Fitting a nanobody to a Xanthomonas helix-turn-helix protein

How do you grip a surface that mixes greasy side chains with charged ones? The greasy groups favor burial, while the charges give up their water reluctantly unless offered a partner. That is the problem posed by the helices and adjoining loop of our target, a helix-turn-helix domain-containing protein from Xanthomonas.

Here is the target: MTTIETTMYTLGQIARAVYPQGDIPNAILDTLLTRPAAGLGMLADAAPAHAMRRTPDKHGDYDKLVGSLPADLTNGPIPVTNQGPFWTGWYHYMTALDRSKKWGPEQLARAGTLLFGDRWQSDLARALGVDDRRVRQWLSGDRKPPAGVWADIAGLLRQRQQEGLALLREMDAAD

And here is the starting nanobody: DVQLQASGGGSVQAGGSLRLSCVASQNIEIFARLGWYRQVPGSQRERVALIKSDSTSYAGSVEGRFTISRDNAKNSIYLQMNNLKPEDSAVYYCRAEGFRSYWGQGTQVTVSS

Predicted complex (target, then binder):
Amino acid sequence: MTTIETTMYTLGQIARAVYPQGDIPNAILDTLLTRPAAGLGMLADAAPAHAMRRTPDKHGDYDKLVGSLPADLTNGPIPVTNQGPFWTGWYHYMTALDRSKKWGPEQLARAGTLLFGDRWQSDLARALGVDDRRVRQWLSGDRKPPAGVWADIAGLLRQRQQEGLALLREMDAAD
Amino acid sequence: DVQLQASGGGSVQAGGSLRLSCVASQNIEIFARLGWYRQVPGSQRERVALIKSDSTSYAGSVEGRFTISRDNAKNSIYLQMNNLKPEDSAVYYCRAEGFRSYWGQGTQVTVSS
């Protein structure tokens, strides 16, 4: 919920995207947990060359995740109490990827309905930046969603959860 | 979004010195590499100096005369240019390279013989 918590969560996701086998060097990991800006620079150096050179090709999850970081990323020491969100982001990223291997049309429809209600297909397509036909093809089973689609859906679900929690806090505070 | 502001250019006699500065709107530690490039009208932009967290490198034509450095606390990188020659005349650009890359707007250096 706080800026630092969201920042550390996102850094965990970026770190796992750069090291999908989980083989992140201790030096990079320690830096990310204590000096986030310096750690981000080390991740940028380790990432695939196309991400480093700003090519016209797809940048994948790196571009979206990095774009969600605050403009003034801190480099101050991160208290131990704020390091937990990094690990949450790290493990949630891989959980979303693992689920993309197992999940099909039924899971897509359940997620879409939870996010957008009964007429979810067009709204999900818009949220994902794809044509409505693509969502219909995934739902029919004619095509499999790319692995990144399930990660995007997980992000939308988390955002909806946080918005709901925020509203509940406002309602409770009105007492 | 990162903005880079280059300054310190000007006119100088051959053999003289200038110090260029580039100030970023964000913490420069988020970048994998920082550098200076230069361009003469009609030519391609060429790399002059590069600093990566634990090393520096230079174009052969400036090695020994130019020194790149950084000050993380000021979000700044610098180019100290000594023993300047007329062929060093160009627009100098700073660049920051990470997951995203940015260019400064440039600063003119003119060296008279």

Every structure and binding effect here is computed, and none is measured. Residues are numbered sequentially along each chain, not by an antibody scheme. Swaps are always in the binder, and each trial builds on the running best, initially the starting nanobody.

1. We begin with arginine 33 to histidine, glycine 98 to phenylalanine, phenylalanine 99 to methionine and arginine 100 to glutamine. Arg33 and Arg100 form salt bridges with target Asp45 and Asp63, respectively. Gly98 grazes target Ala44, and Phe99 sits in a hydrophobic pocket that includes target Ile14, Val18, Tyr62 and Val66. Predicted binding is greatly reduced. No reliable pose emerges, perhaps because the bridges and the pocket are disturbed together.

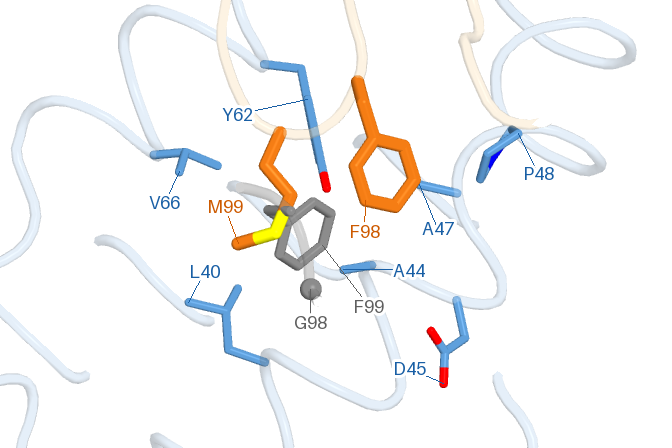
Phenylalanine 99 to methionine and glycine 98 to phenylalanine, with old side chains gray, new ones orange, and target residues, including Ala44, Tyr62 and Val66, blue. Dashes in these pictures mark polar contacts in a single prediction; the text counts only contacts that most of the models share.

2. Now take asparagine 27 to serine, isoleucine 30 to serine, phenylalanine 99 to glutamate and serine 101 to threonine. Asn27 brushes the target loop, Ile30 rests against target Ala37 and Leu40, Phe99 fills the pocket, and Ser101 has no steady partner. The variant is predicted to bind far worse. Its placement is uncertain, but burying a carboxylate in that greasy pocket would probably be costly.

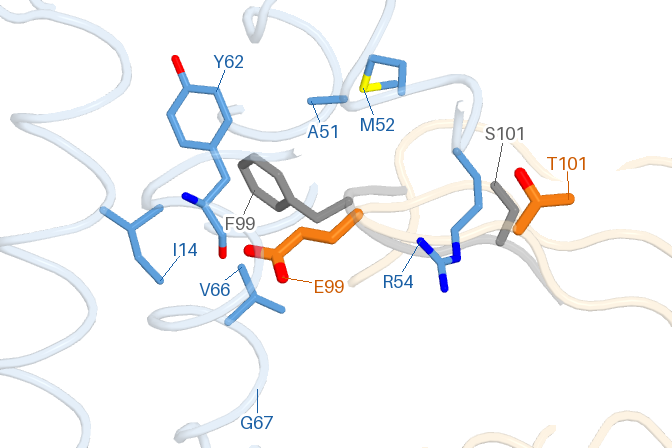
Phenylalanine 99 to glutamate and serine 101 to threonine, overlaid on the earlier pose near target Ile14, Tyr62 and Val66.

3. This trial pairs glutamate 29 to leucine with lysine 52 to histidine. Glu29 touches target Ala37 and hydrogen-bonds to target Asn75, while Lys52 bridges to target Asp45. The modelled interface deteriorates sharply. With no trustworthy pose, we can only suspect that this design depends on those polar links.

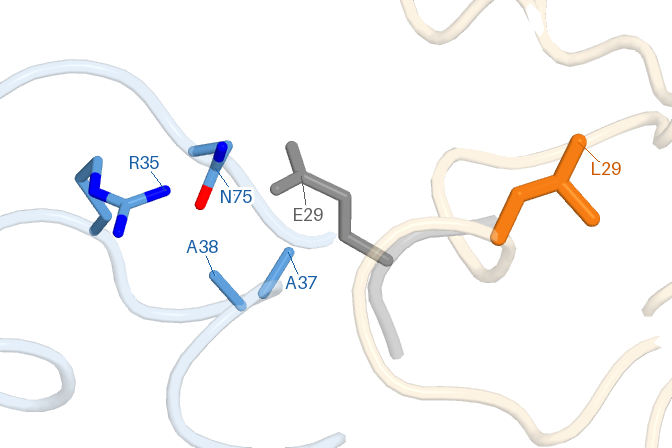
Glutamate 29 to leucine, overlaid on the earlier pose near target Ala37 and Asn75.

4. Next come asparagine 27 to glutamine, isoleucine 30 to threonine, phenylalanine 31 to leucine and lysine 52 to phenylalanine. Asn27 and Phe31 skim target Leu73 and Gly41, respectively; Ile30 meets target Leu40, and Lys52 pairs with target Asp45. The set is predicted to destabilize the complex severely. The geometry is unresolved, though a more polar position 30 and an uncharged position 52 could both contribute.

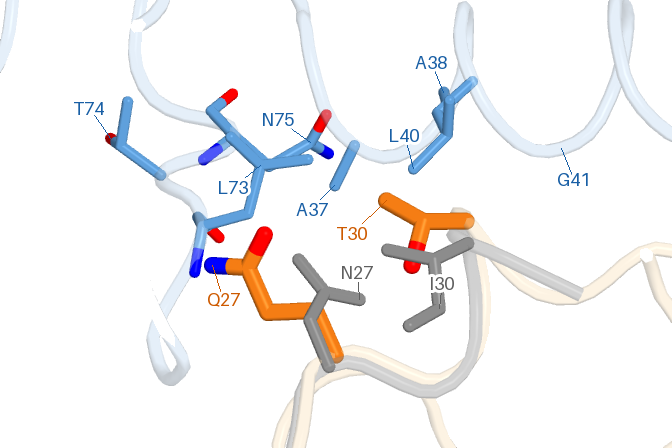
Isoleucine 30 to threonine and asparagine 27 to glutamine, overlaid on the earlier pose near target Ala37, Leu40 and Leu73.

5. Consider glutamine 26 to asparagine, phenylalanine 31 to tryptophan, phenylalanine 99 to isoleucine and serine 101 to asparagine. Gln26 hydrogen-bonds to the backbone of target Ala71 and Phe99 occupies the pocket; the others make little contact. By the score, this is far inferior, and it has no dependable pose. Plausibly, asparagine falls short of the loop and branched isoleucine cannot imitate a flat ring.

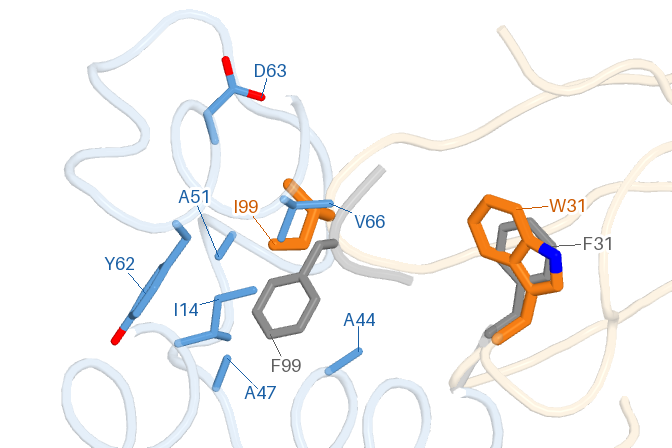
Phenylalanine 99 to isoleucine and phenylalanine 31 to tryptophan, overlaid on the earlier pose near target Ile14, Ala44 and Tyr62.

6. Here we have glycine 98 to aspartate and serine 101 to asparagine. Gly98 only just reaches target Ala44, and Ser101 holds nothing consistently. Predicted binding is heavily reduced. No clear arrangement results, but aspartate would bring charge close to target Leu40 and Val66, a likely mismatch.

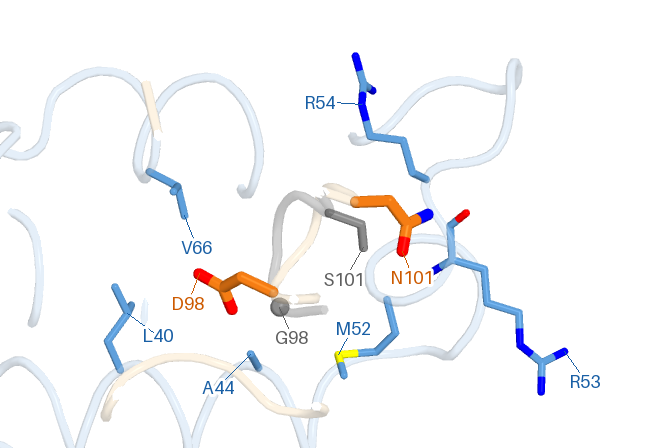
Glycine 98 to aspartate and serine 101 to asparagine, overlaid on the earlier pose near target Leu40, Ala44 and Val66.

7. The swaps are glutamate 29 to aspartate, isoleucine 30 to tyrosine, phenylalanine 31 to leucine and lysine 52 to asparagine. In that order, the old residues reach target Asn75, Leu40, Gly41 (faintly) and Asp45. This nanobody is predicted to bind much worse. It cannot be placed reliably; tyrosine may crowd the helix, while shorter side chains at 29 and 52 may miss their partners.

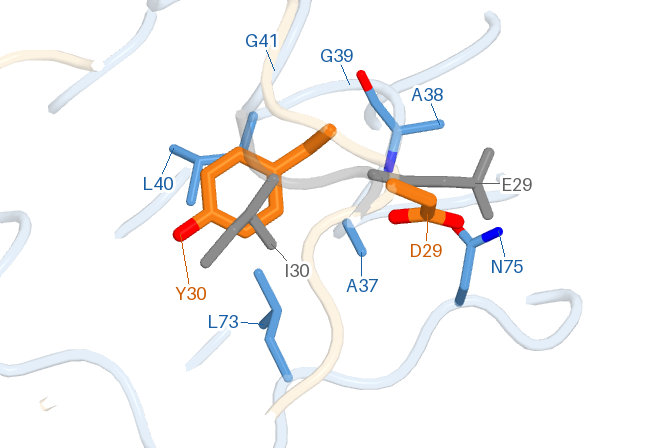
Isoleucine 30 to tyrosine and glutamate 29 to aspartate, overlaid on the earlier pose near target Ala37, Leu40 and Asn75.

8. We turn to alanine 32 to isoleucine, arginine 33 to proline, lysine 52 to leucine and arginine 100 to tyrosine. Ala32 lies against target Ala44 and Asp45, and the basic residues bridge to target Asp45 or Asp63. The modelled interface deteriorates badly, leaving no credible pose. Stripping those aspartates of their positive partners is a reasonable explanation.

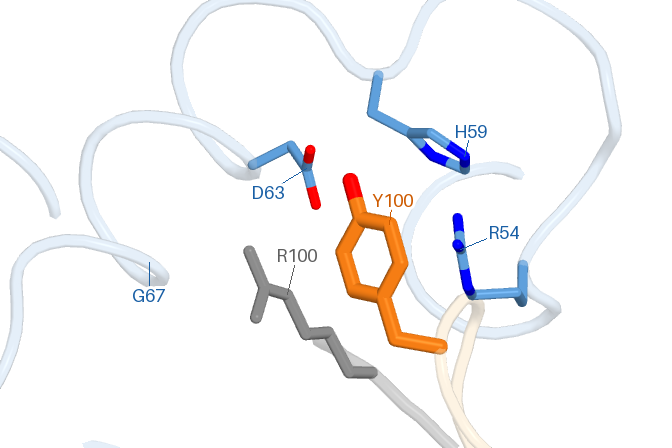
Arginine 100 to tyrosine, overlaid on the earlier pose near target His59 and Asp63.

9. Now take alanine 32 to proline and glycine 98 to leucine. Ala32 contacts target Ala44 and Asp45, while Gly98 skims target Ala44. Predicted binding is improved, and both swaps enter the running best. Leu98 nestles against target Leu40, Ala44 and Val66, and Pro32 touches target Asp45. The pose shifts: Gln26 now hydrogen-bonds to the backbone of target Pro70, Asp72 and Leu73, while Glu29 loosens from target Ala37 and Lys52 loses its bridge. Leucine probably covers hydrophobic surface that glycine leaves bare, and proline may stiffen CDR1, the first binding loop, but we cannot separate their effects.

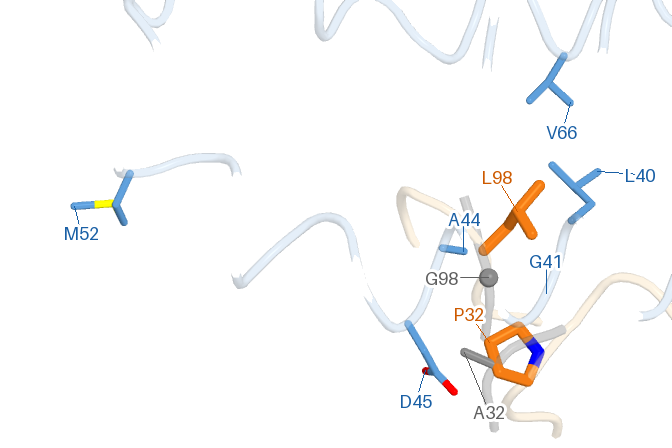
Alanine 32 to proline and glycine 98 to leucine, with target Leu40, Ala44, Asp45 and Val66.

10. This trial combines isoleucine 28 to threonine, proline 32 to alanine, serine 53 to glycine and leucine 98 to glycine. Ile28 and Ser53 lack steady partners; Pro32 meets target Asp45, and Leu98 covers target Leu40, Ala44 and Val66. The result is far inferior by the score. The starting contacts return, including the Lys52 bridge, while the packing at 98 and Gln26's newer hydrogen bonds vanish. That bridge seems a poor trade, although the swaps at 28 and 53 may also matter.

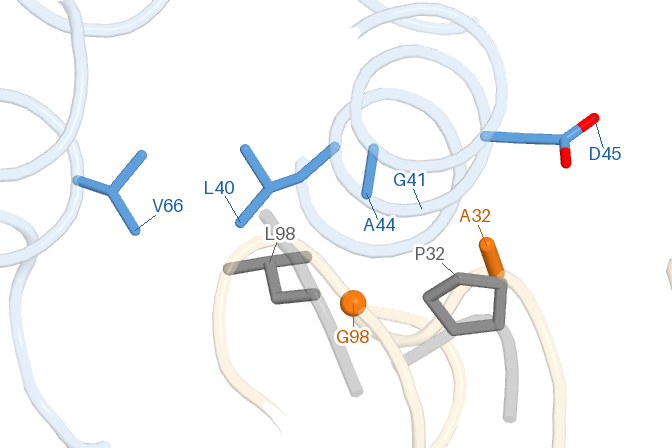
Proline 32 to alanine and leucine 98 to glycine, with target Leu40, Ala44, Asp45 and Val66.

11. Next are proline 32 to asparagine and arginine 100 to lysine. Pro32 leans on target Asp45, and Arg100 pairs with target Asp63. Together they are predicted to destabilize the complex greatly, and the pose is in doubt. Lysine keeps the charge, so the cause may be the loss of arginine's broad hydrogen-bonding head, of proline's rigidity, or both.

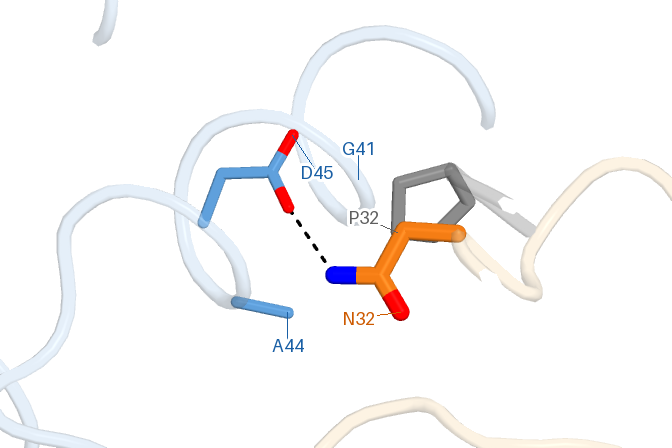
Proline 32 to asparagine, with target Gly41, Ala44 and Asp45.

12. Consider glutamate 29 to proline and arginine 33 to aspartate. Glu29 now only brushes target Ala37, Ala38 and Asn75, whereas Arg33 bridges to target Asp45. Predicted binding is sharply reduced. We have no firm structure, but an acid facing target Asp45 should be repelled, and proline could distort the loop.

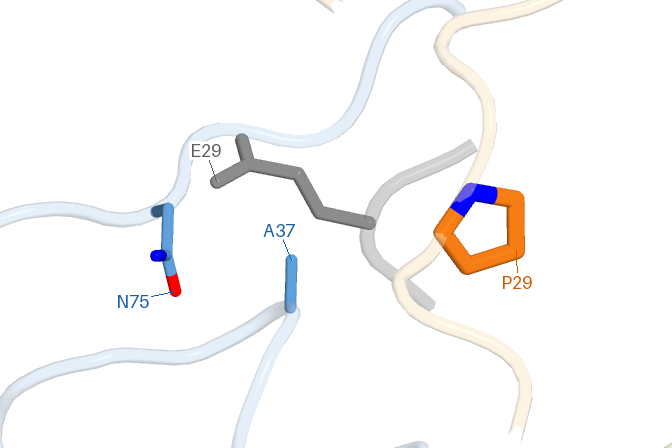
Glutamate 29 to proline, overlaid on the earlier pose near target Ala37 and Asn75.

13. Here we have isoleucine 30 to valine, arginine 33 to lysine, phenylalanine 99 to methionine and arginine 100 to phenylalanine. Ile30 touches target Ala37 and Leu40, Phe99 fills the pocket, and the arginines hold target Asp45 and Asp63. The variant is predicted to bind far worse and finds no convincing placement. Small losses of fit may add to the missing charge at 100.

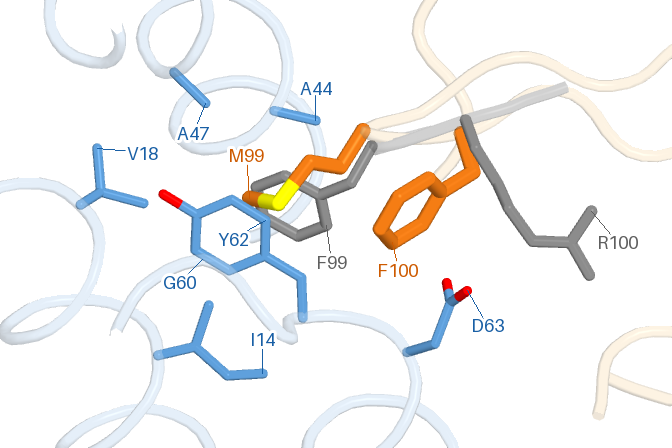
Phenylalanine 99 to methionine and arginine 100 to phenylalanine, overlaid on the earlier pose near target Ile14, Tyr62 and Asp63.

14. The swaps are asparagine 27 to serine and phenylalanine 99 to alanine. Asn27 now lies along target Asp72 and Leu73, hydrogen-bonding to the latter's backbone, and Phe99 remains in its pocket. The modelled interface deteriorates severely. New contacts cannot be read with confidence, but alanine presumably leaves the pocket mostly empty, and serine may not reach the loop.

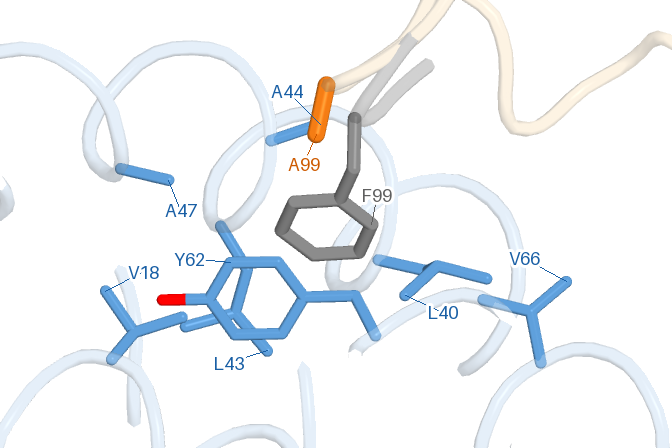
Phenylalanine 99 to alanine, overlaid on the earlier pose near target Val18, Leu40, Tyr62 and Val66.

15. We turn to proline 32 to alanine and arginine 33 to lysine. Both old residues contact target Asp45, the arginine through a salt bridge. By the score this pair is much inferior, and its pose is unsettled. Ala32 allows a defined pose in the starting design, which casts suspicion on lysine's shorter reach, though neither swap is tested alone.

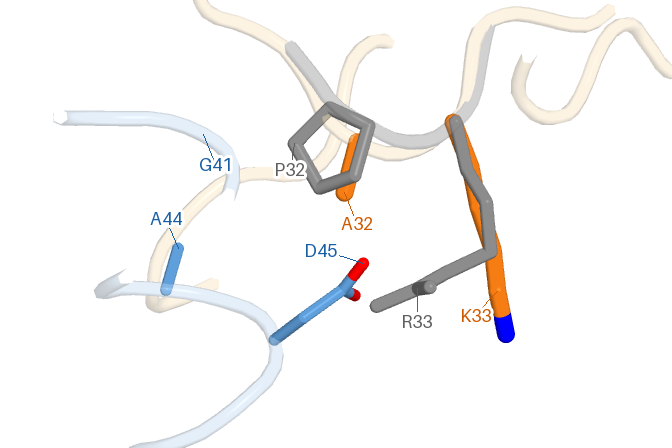
Proline 32 to alanine and arginine 33 to lysine, overlaid on the earlier pose near target Ala44 and Asp45.

16. Now take asparagine 27 to tyrosine and glutamate 29 to histidine. Asn27 bonds to the backbone of target Leu73, and Glu29 grazes target Ala37 and Asn75. Predicted binding is greatly reduced. Lacking a secure pose, we can only infer that the rings may crowd the target loop and sacrifice that hydrogen bond.

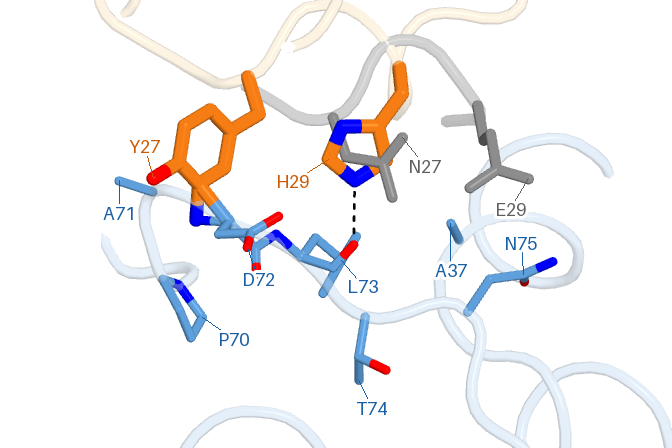
Asparagine 27 to tyrosine and glutamate 29 to histidine, with target Ala37, Asp72, Leu73 and Asn75.

17. This trial combines glutamate 29 to leucine, lysine 52 to histidine, serine 53 to glycine and leucine 98 to isoleucine. Glu29 skims target Ala37 and Asn75, Lys52 and Ser53 have no steady partners, and Leu98 covers target Leu40, Ala44 and Val66. The modelled interface improves, and all four swaps join the running best. Leu29 settles against target Ala37 and Asn75, and His52 hydrogen-bonds to target Asp45. Ile98 retains target Leu40 and Ala44, and its backbone bonds to target Arg53. Contacts explain no role for Gly53. The same swaps at 29 and 52 sharply reduce predicted binding in trial 3. Perhaps they cost less here because the old polar links have already faded, or perhaps the accompanying swaps compensate.

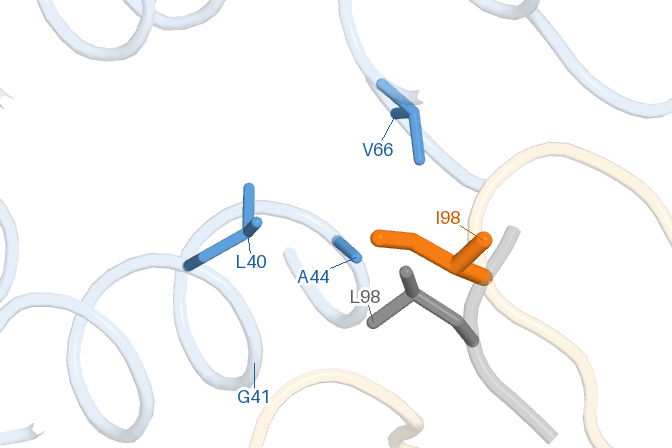
Leucine 98 to isoleucine, with target Leu40, Ala44 and Val66.

The design from trial 17 is the best overall. It carries Leu29, Pro32, His52, Gly53 and Ile98, has a confidently modelled interface, and is predicted to bind far better than the start.

Its sequence is: DVQLQASGGGSVQAGGSLRLSCVASQNILIFPRLGWYRQVPGSQRERVALIHGDSTSYAGSVEGRFTISRDNAKNSIYLQMNNLKPEDSAVYYCRAEIFRSYWGQGTQVTVSS

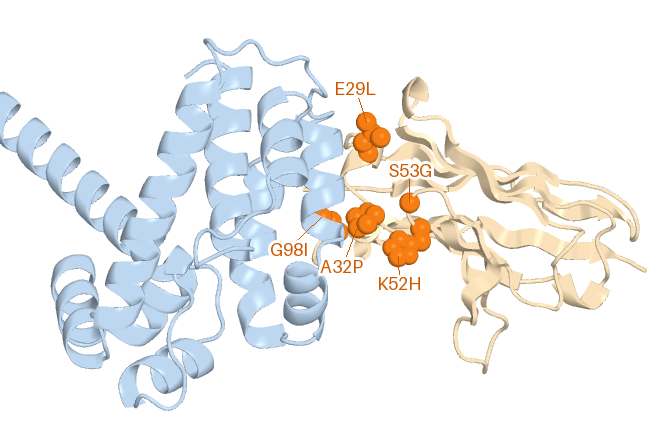
The whole final complex, with the target pale blue, the binder pale orange, and side chains that differ from the start as orange spheres.

So what does this target want? The predictions favor a hydrophobic center: Phe99 in the pocket of target Ile14, Val18, Tyr62 and Val66, leucine or isoleucine at 98 against target Leu40 and Ala44, and Leu29 and Ile30 over target Ala37.

Around that center they favor polar partners. Arg33 and His52 engage target Asp45 with Pro32 alongside, Arg100 lies against target Asp63, and Glu97 bridges to target Arg53, although that arginine also sits near the like-charged binder Arg33. Ser25, Gln26 and Asn27 hydrogen-bond to the target loop's backbone, and the binder's own Asn75 bonds to target Asp72.

The predictions disfavor variants that replace Phe99, Arg33 or Arg100, even conservatively, that put an acid at 98, or that alter Gln26, Asn27 or Ile30. Because the swaps all come in groups, these preferences are inferences, and positions 29 and 52 remind us to judge a side chain in the context of its neighbors.